Side-chain substitutions in a minibinder for Methylobacter acyl carrier protein

The target, acyl carrier protein from Methylobacter: MTPQAEHHLTRDHIFTVMQAQLKKLADSYETIPEEIHWSDSIMTDLGFDSITVVELCCAVEEALQIKELPLNQWLNEQSEKDGERYTIASFVDLVLSANAPH

The starting binder: SPFYDAVQFAKKFMPSEELAELISEAKEFFHKLMEEGGLSEEEAAIEAAIYLYSLFVEYMKNQ

Co-folded model of the target and the binder:
């Protein structure tokens, strides 16, 4: 049985976890700025390719004990946007919505 | 993403630490395909997913 309090993720907590995972995943293929902003695009501002986005997703799932995020749906939705896409804020919202208690 | 699908499938059958090693190998292959093989990112991601499945099969054979 999981205590009720463990199901109440906040945007700030998810952001902190995501920032830690982004820094861990940065390698010879990606460079992470010292300051990461909510409006940064994971693809264009942080330089992540599609494989590294999967790594990030899996790392966040493991760190937050989430079974499976609807990453494929999110990727499709982001690809269809006319404005800012693949932002840290939108990924955080994906995590929140997938882990919302009922 | 066929790569995400492959990862989620493999997670059911192997520890996360060992899967991370296979993912690292597939990511290196992905980059070689683009840098040396001239594949697009989309093409390379598909090949990387196939490669990950082959690494997973090899892992299962050695259990």
């Amino acid at each position: 049985m999981t205590p009720q309090a463990e199901h109440h993720l906040t945007r700030d907590h998810i952001f902190t976890v995501m920032q830690a995972q982004l820094k861990k995943l940065a390698d010879s293929y990606e460079t992470i700025p010292e300051e990461i902003h909510w409006s940064d695009s994971i693809m264009t501002d942080l330089g992540f390719d599609s494989i590294t986005v999967v790594e990030l997703c899996c790392a966040v799932e493991e760190a937050l004990q989430i079974k499976e995020l609807p990453l494929n749906q999110w990727l499709n939705e982001q690809s269809e946007k006319d404005g800012e896409r693949y932002t840290i804020a939108s990924f955080v919202d994906l995590v929140l919505s997938a882990n919302a208690p009922h | 993403s066929p790569f995400y699908d492959a990862v989620q499938f493999a997670k059911k059958f192997m520890p996360s630490e060992e899967l991370a090693e296979l993912i690292s190998e597939a990511k290196e292959f992905f980059h070689k395909l683009m840098e040396e093989g001239g594949l697009s990112e989309e093409e390379a991601a598909i090949e990387a997913a196939i490669y990950l499945y082959s690494l997973f099969v090899e892992y299962m054979k050695n259990q």

All structures and outcomes described here were computed, and none reflects a measured affinity.

1. The first design carried p.Val7Ala + p.Ser24Lys + p.Tyr53Lys. In the starting binder, Val7 of helix 1 rested against target Cys58, while Ser24 (helix 2) and Tyr53 (helix 3) had no lasting contacts. Predicted affinity increased, and this design became the current lead. Lys24 formed salt bridges with target Asp27 and Glu55 and a hydrogen bond to the target's Leu25 backbone. Ala7 only grazed the target and Lys53 stayed clear. Charge pairing was a likely contributor, although no substitution was tested alone.

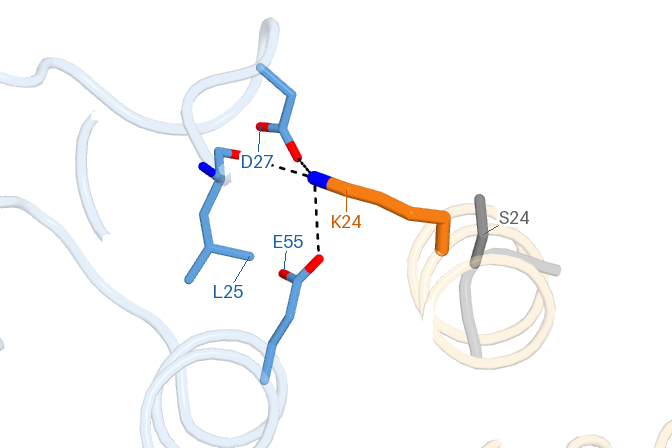
p.Ser24Lys near target Leu25, Asp27 and Glu55, with the old side chain gray, the new one orange and target residues blue. The close-ups each come from a single predicted structure, whose polar contacts are dashed; the description keeps to bonds found in a majority of the models.

2. In p.Pro2Glu + p.Lys24Glu, the binder exchanged a noncontacting helix 1 proline and the lysine paired with target Asp27 and Glu55. Predicted binding was weaker. Glu2 found no partner, Glu24 lay near target Glu55, and binder Lys27 lost its bridge to target Asp27. Repulsion between carboxylates probably contributed.

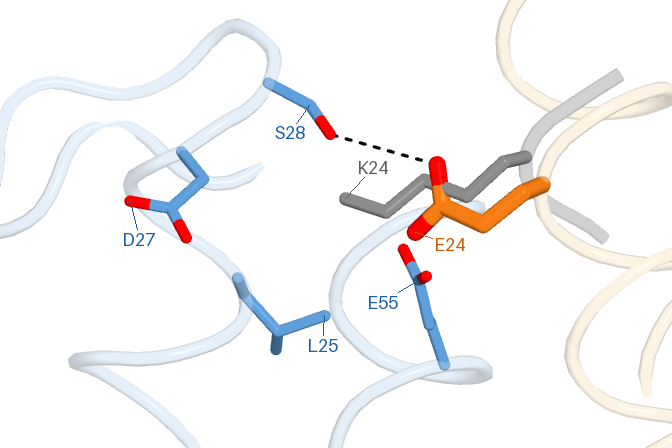
p.Lys24Glu beside target Leu25, Asp27, Ser28 and Glu55.

3. The pair p.Phe30Gln + p.His31Phe altered helix 2, where Phe30 lay against target Asp49 and Ile51, and His31 touched target Tyr29 and hydrogen-bonded to target Asp49. Predicted affinity fell sharply. No reliable binding geometry emerged, but losing a nonpolar contact at one position and a hydrogen bond at the next was a plausible cause.

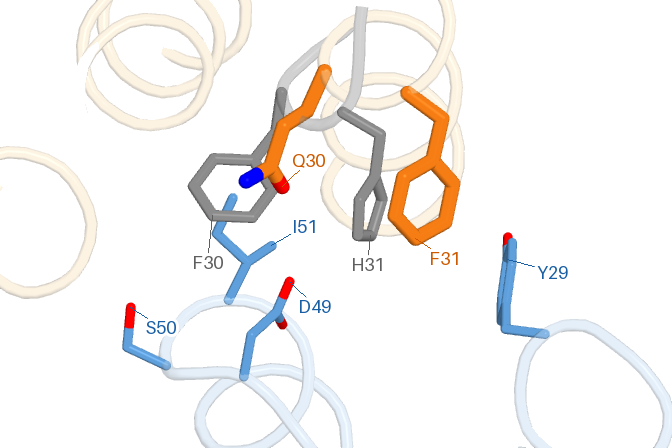
p.Phe30Gln + p.His31Phe with target Tyr29, Asp49, Ser50 and Ile51.

4. Next came p.Ser16His + p.Ala48Arg. Binder Ser16, in helix 2, contacted target Glu62, and binder Ala48, in helix 3, brushed target Ile51. The change was predicted to destabilize the complex greatly. The binder's placement became uncertain; either larger side chain may have crowded its site.

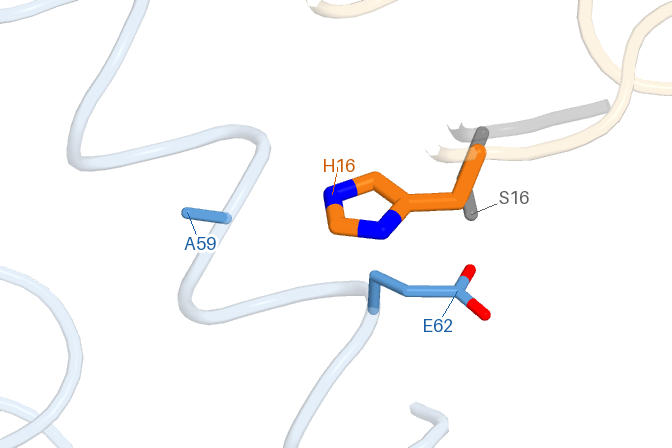
p.Ser16His, overlaid on the earlier pose, near target Ala59 and Glu62.

5. The design p.Phe3Leu + p.Lys24Glu + p.Phe30Met replaced the helix 1 ring covering target Ile51 and Val54, the lysine bridging target Asp27 and Glu55, and the ring against target Asp49 and Ile51. Predicted binding was far weaker, and new contacts could not be assigned. The charge reversal seen in design 2 may have compounded a loss of aromatic packing.

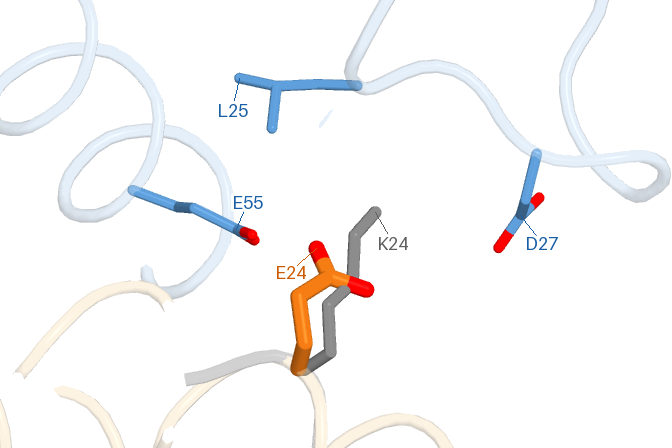
p.Lys24Glu with target Leu25, Asp27 and Glu55.

6. Two acidic binder residues changed in p.Asp5Asn + p.Glu28Asp. Asp5 (helix 1) hydrogen-bonded to target Asn72 and lay near target Glu68; Glu28 (helix 2) skimmed target Tyr29. Predicted affinity rose, and both substitutions entered the current lead. Asn5 kept the hydrogen bond, Asp28 gained one to target Tyr29, and binder Lys11 bonded to the backbone of target Ile66 and Lys67. Relief of like-charge repulsion, the new bonds, or both could have been responsible.

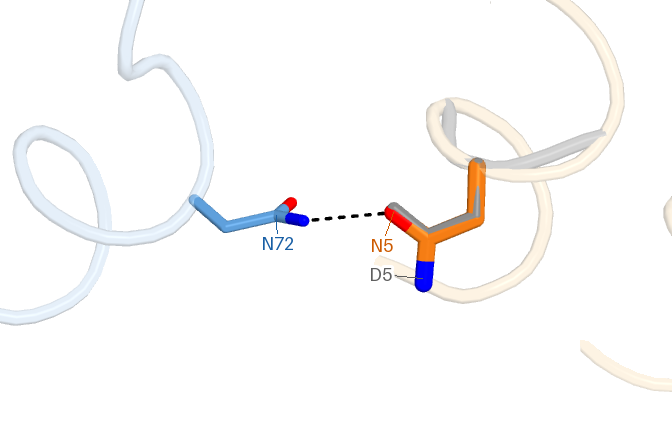
p.Asp5Asn beside target Asn72.

7. The next design was p.Tyr4Met + p.Lys24Asn. Binder Tyr4, in helix 1, nestled among target Val54, Cys57, Cys58, Glu68 and Leu71, hydrogen-bonding to the target's Glu61 and Leu69 backbone; binder Lys24 paired with target Asp27 and Glu55. Predicted affinity decreased steeply, leaving no dependable model of the complex. Methionine lacks tyrosine's ring and hydroxyl, and asparagine lacks lysine's charge, so either could have been costly.

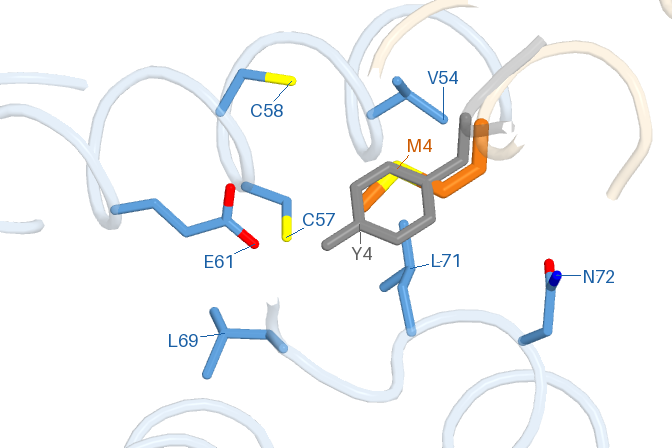
p.Tyr4Met among target Val54, Cys57, Cys58, Glu61, Leu69 and Leu71.

8. In p.Phe3Leu + p.Glu41Met, the outgoing phenylalanine covered target Ile51 and Val54. The glutamate, in helix 3, touched target Asp49 and hydrogen-bonded to the side chain and backbone of target Ser50. Predicted binding weakened greatly. The new interface was unresolved, though a smaller nonpolar surface and a missing carboxylate were both reasonable suspects.

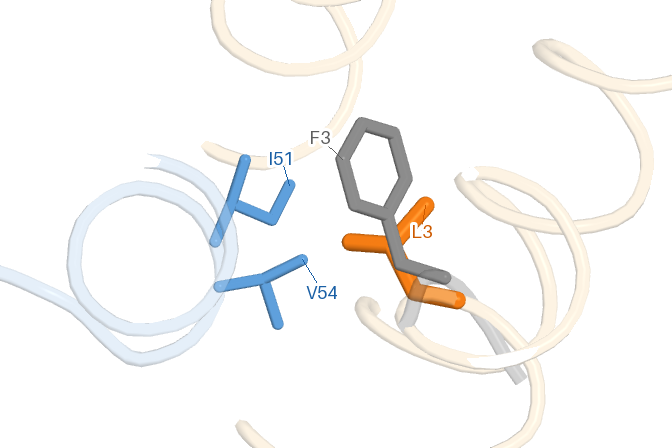
p.Phe3Leu with target Ile51 and Val54.

9. The combination p.Gln8Leu + p.Ser16Arg + p.Ala45Trp spanned all three binder helices. Gln8 hydrogen-bonded to target Glu61 and touched target Glu68, Ser16 met target Glu62, and Ala45 just reached target Ser50 and Ile51. A large fall in predicted affinity followed. With no trustworthy geometry, a lost hydrogen bond and crowding at two formerly small residues remained conjectures.

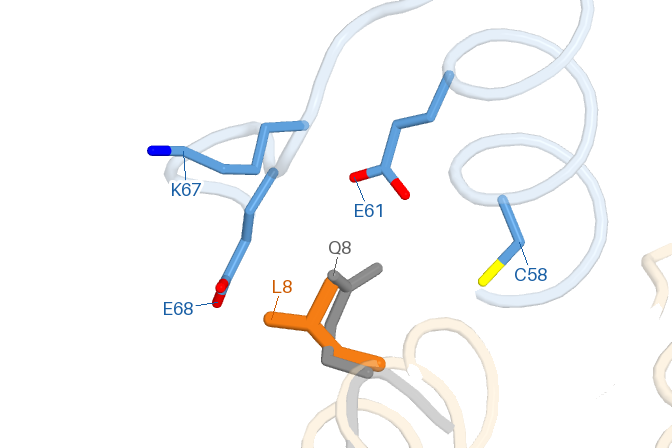
p.Gln8Leu, overlaid on the earlier pose, near target Glu61 and Glu68.

10. The substitutions p.Asp28Glu + p.Glu41Arg replaced the hydrogen-bond partners of target Tyr29 and Ser50, respectively. Together they were predicted to destabilize the complex severely, and the binder took no clear position. The first merely restored the starting residue, so suspicion fell more on Arg41, which could not accept a backbone hydrogen bond as a carboxylate can.

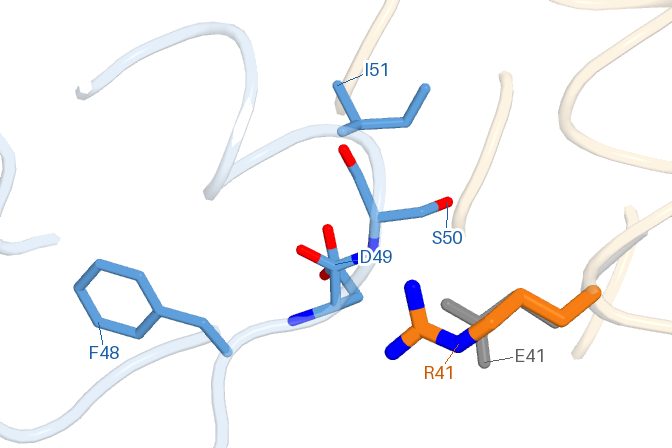
p.Glu41Arg, superimposed on the earlier pose, near target Asp49, Ser50 and Ile51.

11. With p.Phe3Gly + p.Lys24Tyr, the binder again varied the ring over target Ile51 and Val54 and the lysine facing target Asp27 and Glu55. Predicted binding was much weaker, with contacts too uncertain to describe. Glycine offers no side chain and tends to loosen helices, while tyrosine carries no positive charge; each may have mattered.

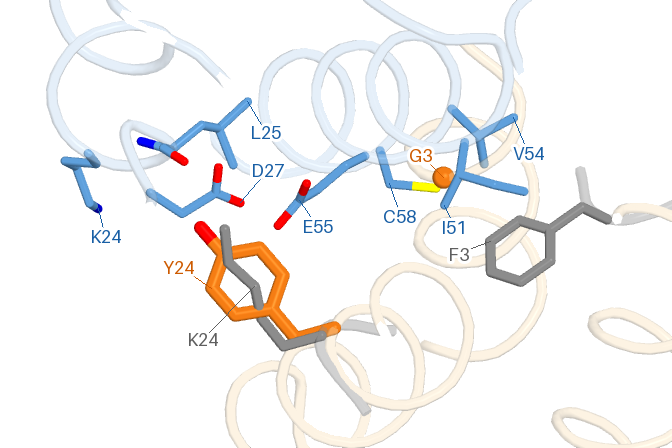
p.Phe3Gly + p.Lys24Tyr, laid onto the earlier pose, with target Asp27, Ile51, Val54 and Glu55.

12. The design p.Phe3Val + p.Gln8Leu + p.His31Met changed that same ring, along with the hydrogen-bond partners of target Glu61 and Asp49. Predicted affinity fell markedly. No convincing arrangement was found, perhaps because reduced packing coincided with the removal of polar groups facing target acids.

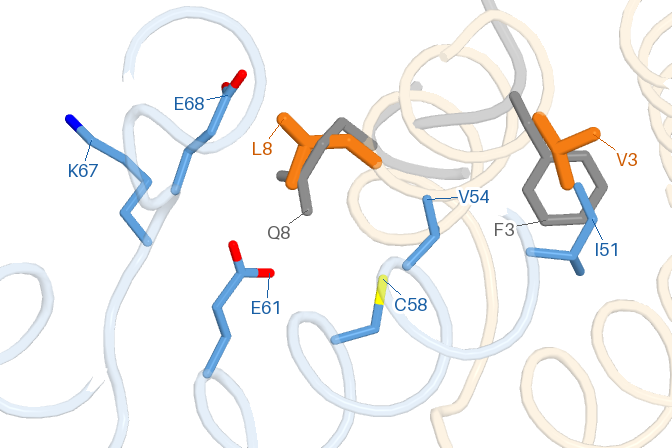
p.Phe3Val + p.Gln8Leu, overlaid on the earlier pose, with target Ile51, Val54, Glu61 and Glu68.

13. Neither residue replaced in p.Met34Arg + p.Ala49Thr, in binder helices 2 and 3, touched the target consistently. Predicted binding was stronger, making this the current lead. The new residues also stayed off the interface. Binder Lys24 now leaned on target Asp27 and binder Lys27 on target Thr52, while the binder's Lys11 and Lys24 lost their bonds to the target backbone. These shifts did not clearly explain the gain; long-range attraction between arginine and the acidic target was one possibility.

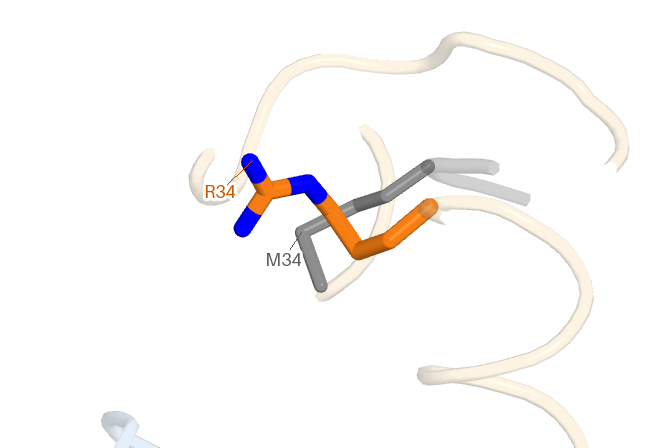
p.Met34Arg, with no target residue near enough to be drawn.

14. Two helix 2 lysines changed in p.Lys24His + p.Lys27Val. Lys24 touched target Asp27, while Lys27 formed salt bridges with target Asp27, Glu30 and Glu55 and hydrogen-bonded to target Thr52. Predicted affinity decreased. His24 hydrogen-bonded to target Glu55, and Val27 settled against target Tyr29, Ile51 and Glu55, but these contacts apparently could not replace positive charge in an acidic cluster.

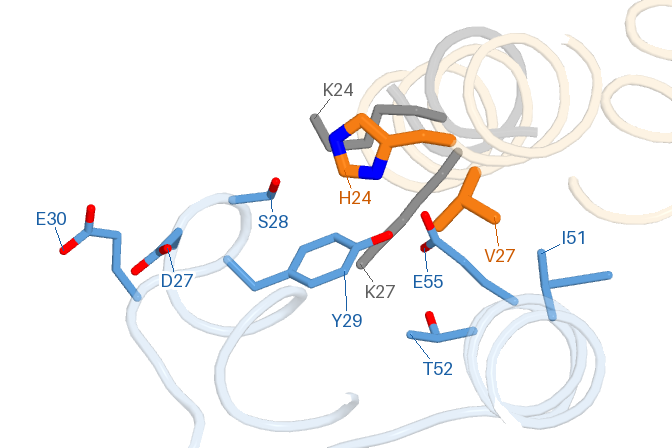
p.Lys24His + p.Lys27Val with target Asp27, Tyr29, Glu30, Thr52 and Glu55.

15. In p.Tyr4Trp + p.His31Arg, the outgoing tyrosine hydrogen-bonded to target Glu61 and Leu69, and the histidine to target Asp49. The pair was predicted to destabilize the complex. Trp4 kept most of the packing but neither hydrogen bond. Arg31 bridged target Asp27, Glu30 and Asp49, while binder Lys27 lost its bridge to target Asp27. The missing tyrosine hydroxyl may have outweighed the new ion pairs.

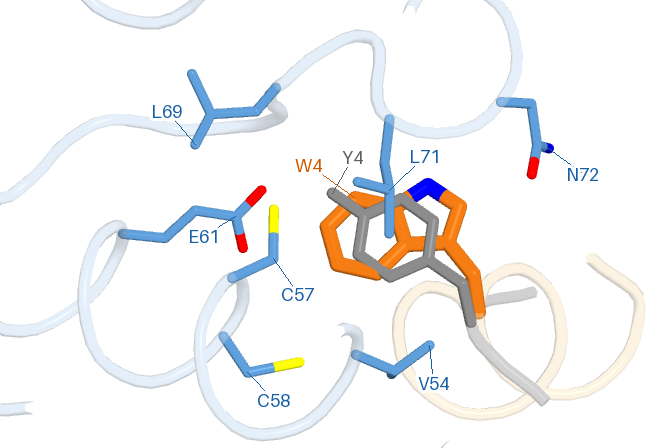
p.Tyr4Trp among target Val54, Cys57, Cys58, Glu61, Leu69 and Leu71.

16. The combination p.Tyr4Arg + p.Ser16Lys + p.Lys27Thr replaced the tyrosine lodged by target Val54 and Leu71, the serine bonded to target Glu62, and the lysine amid target Asp27, Glu30 and Glu55. Predicted affinity dropped steeply, and the binding mode was undefined. Placing a charge in a largely nonpolar site while removing one from the acidic cluster probably suited neither.

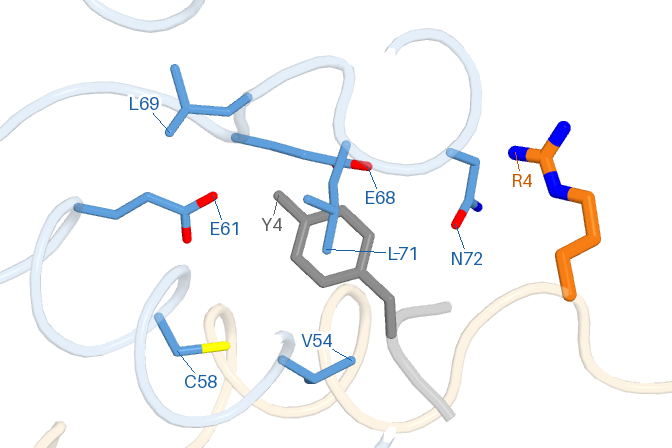
p.Tyr4Arg, laid onto the earlier pose, near target Val54, Cys58, Glu61 and Leu71.

17. The residues exchanged in p.Ser16Pro + p.Asp28Phe + p.His31Arg had hydrogen-bonded to target Glu62, Tyr29 and Asp49, respectively. Predicted affinity was essentially unchanged, and the current lead was retained. Pro16 still touched target Glu62, while Phe28 had no regular partner. Arg31 again bridged target Asp27, Glu30 and Asp49, but binder Lys27 gave up the first two, suggesting that the basic residues competed and that gains offset losses.

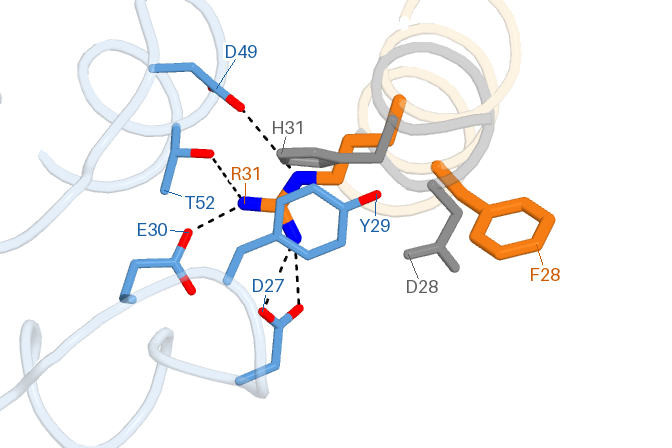
p.Asp28Phe + p.His31Arg with target Asp27, Tyr29, Glu30, Asp49 and Thr52.

18. In helix 2, p.Phe30Tyr + p.Glu35Leu altered the ring against target Asp49 and Ile51 and a glutamate grazing target Tyr29. Weaker binding was predicted. Tyr30 kept the same neighbors and Leu35 rested on target Tyr29, but binder Lys27 and Asp28 lost their hydrogen bonds to target Thr52 and Tyr29. The substitutions may have disturbed this nearby polar network.

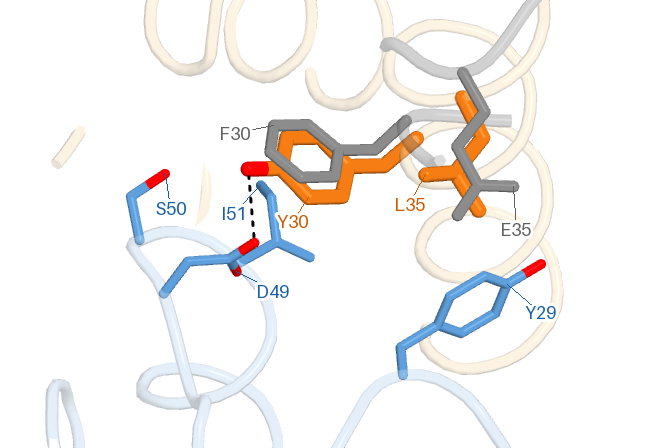
p.Phe30Tyr + p.Glu35Leu with target Tyr29, Asp49, Ser50 and Ile51.

19. The design p.Tyr4Met + p.Gln8Tyr + p.Glu35Met replaced two hydrogen-bond partners of target Glu61 and the glutamate near target Tyr29. Predicted affinity decreased greatly. Tyr8 preserved the glutamine's contacts, and Met35 made no persistent ones. Met4 touched target Val54, Leu71 and Asn72 but lacked the tyrosine's hydrogen bonds and its packing with target Cys57, Cys58 and Glu68, making it the likeliest cause.

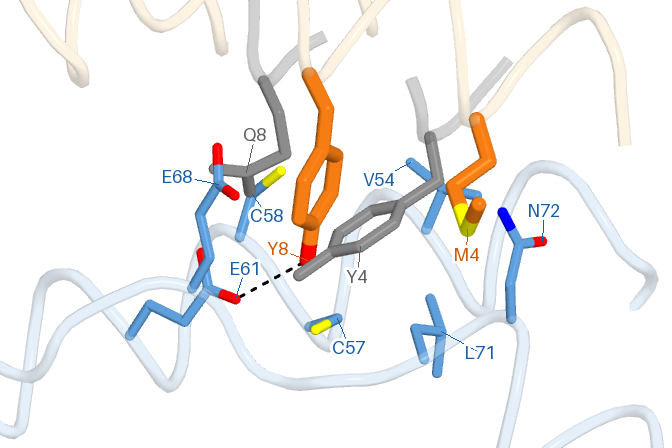
p.Tyr4Met + p.Gln8Tyr with target Val54, Cys58, Glu61, Glu68, Leu71 and Asn72.

Design 13 was the best overall, with far stronger predicted binding than the start and a confidently modelled interface. It carried p.Asp5Asn + p.Val7Ala + p.Ser24Lys + p.Glu28Asp + p.Met34Arg + p.Ala49Thr + p.Tyr53Lys.

Its sequence: SPFYNAAQFAKKFMPSEELAELIKEAKDFFHKLREEGGLSEEEAAIEATIYLKSLFVEYMKNQ

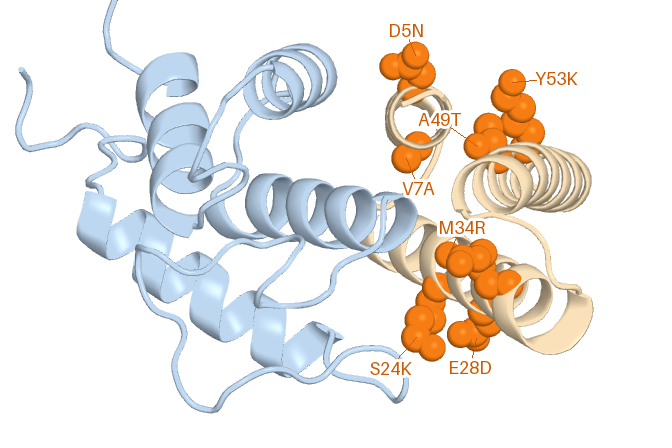
The final complex, with the target pale blue, the binder pale orange and side chains that differ from the start as orange spheres.

Because substitutions always came in groups, preferences at single positions remained inferences. The predictions favored an aromatic center on the binder: phenylalanines at 3 and 30 around target Ile51, and tyrosine at 4, combining packing with hydrogen bonds to target Glu61 and Leu69. They also favored lysines at 24 and 27 facing the acidic patch of target Asp27, Glu30 and Glu55. Around these, binder Asn5, Gln8, Ser16, Asp28, His31 and Glu41 supplied hydrogen bonds, although positions 16, 28 and 31 tolerated one joint replacement. The changes to avoid, by these predictions, were replacing the central aromatics, placing an acid at binder position 24, removing the charge at 27 or the carboxylate at 41, and adding large side chains at 16, 45 or 48.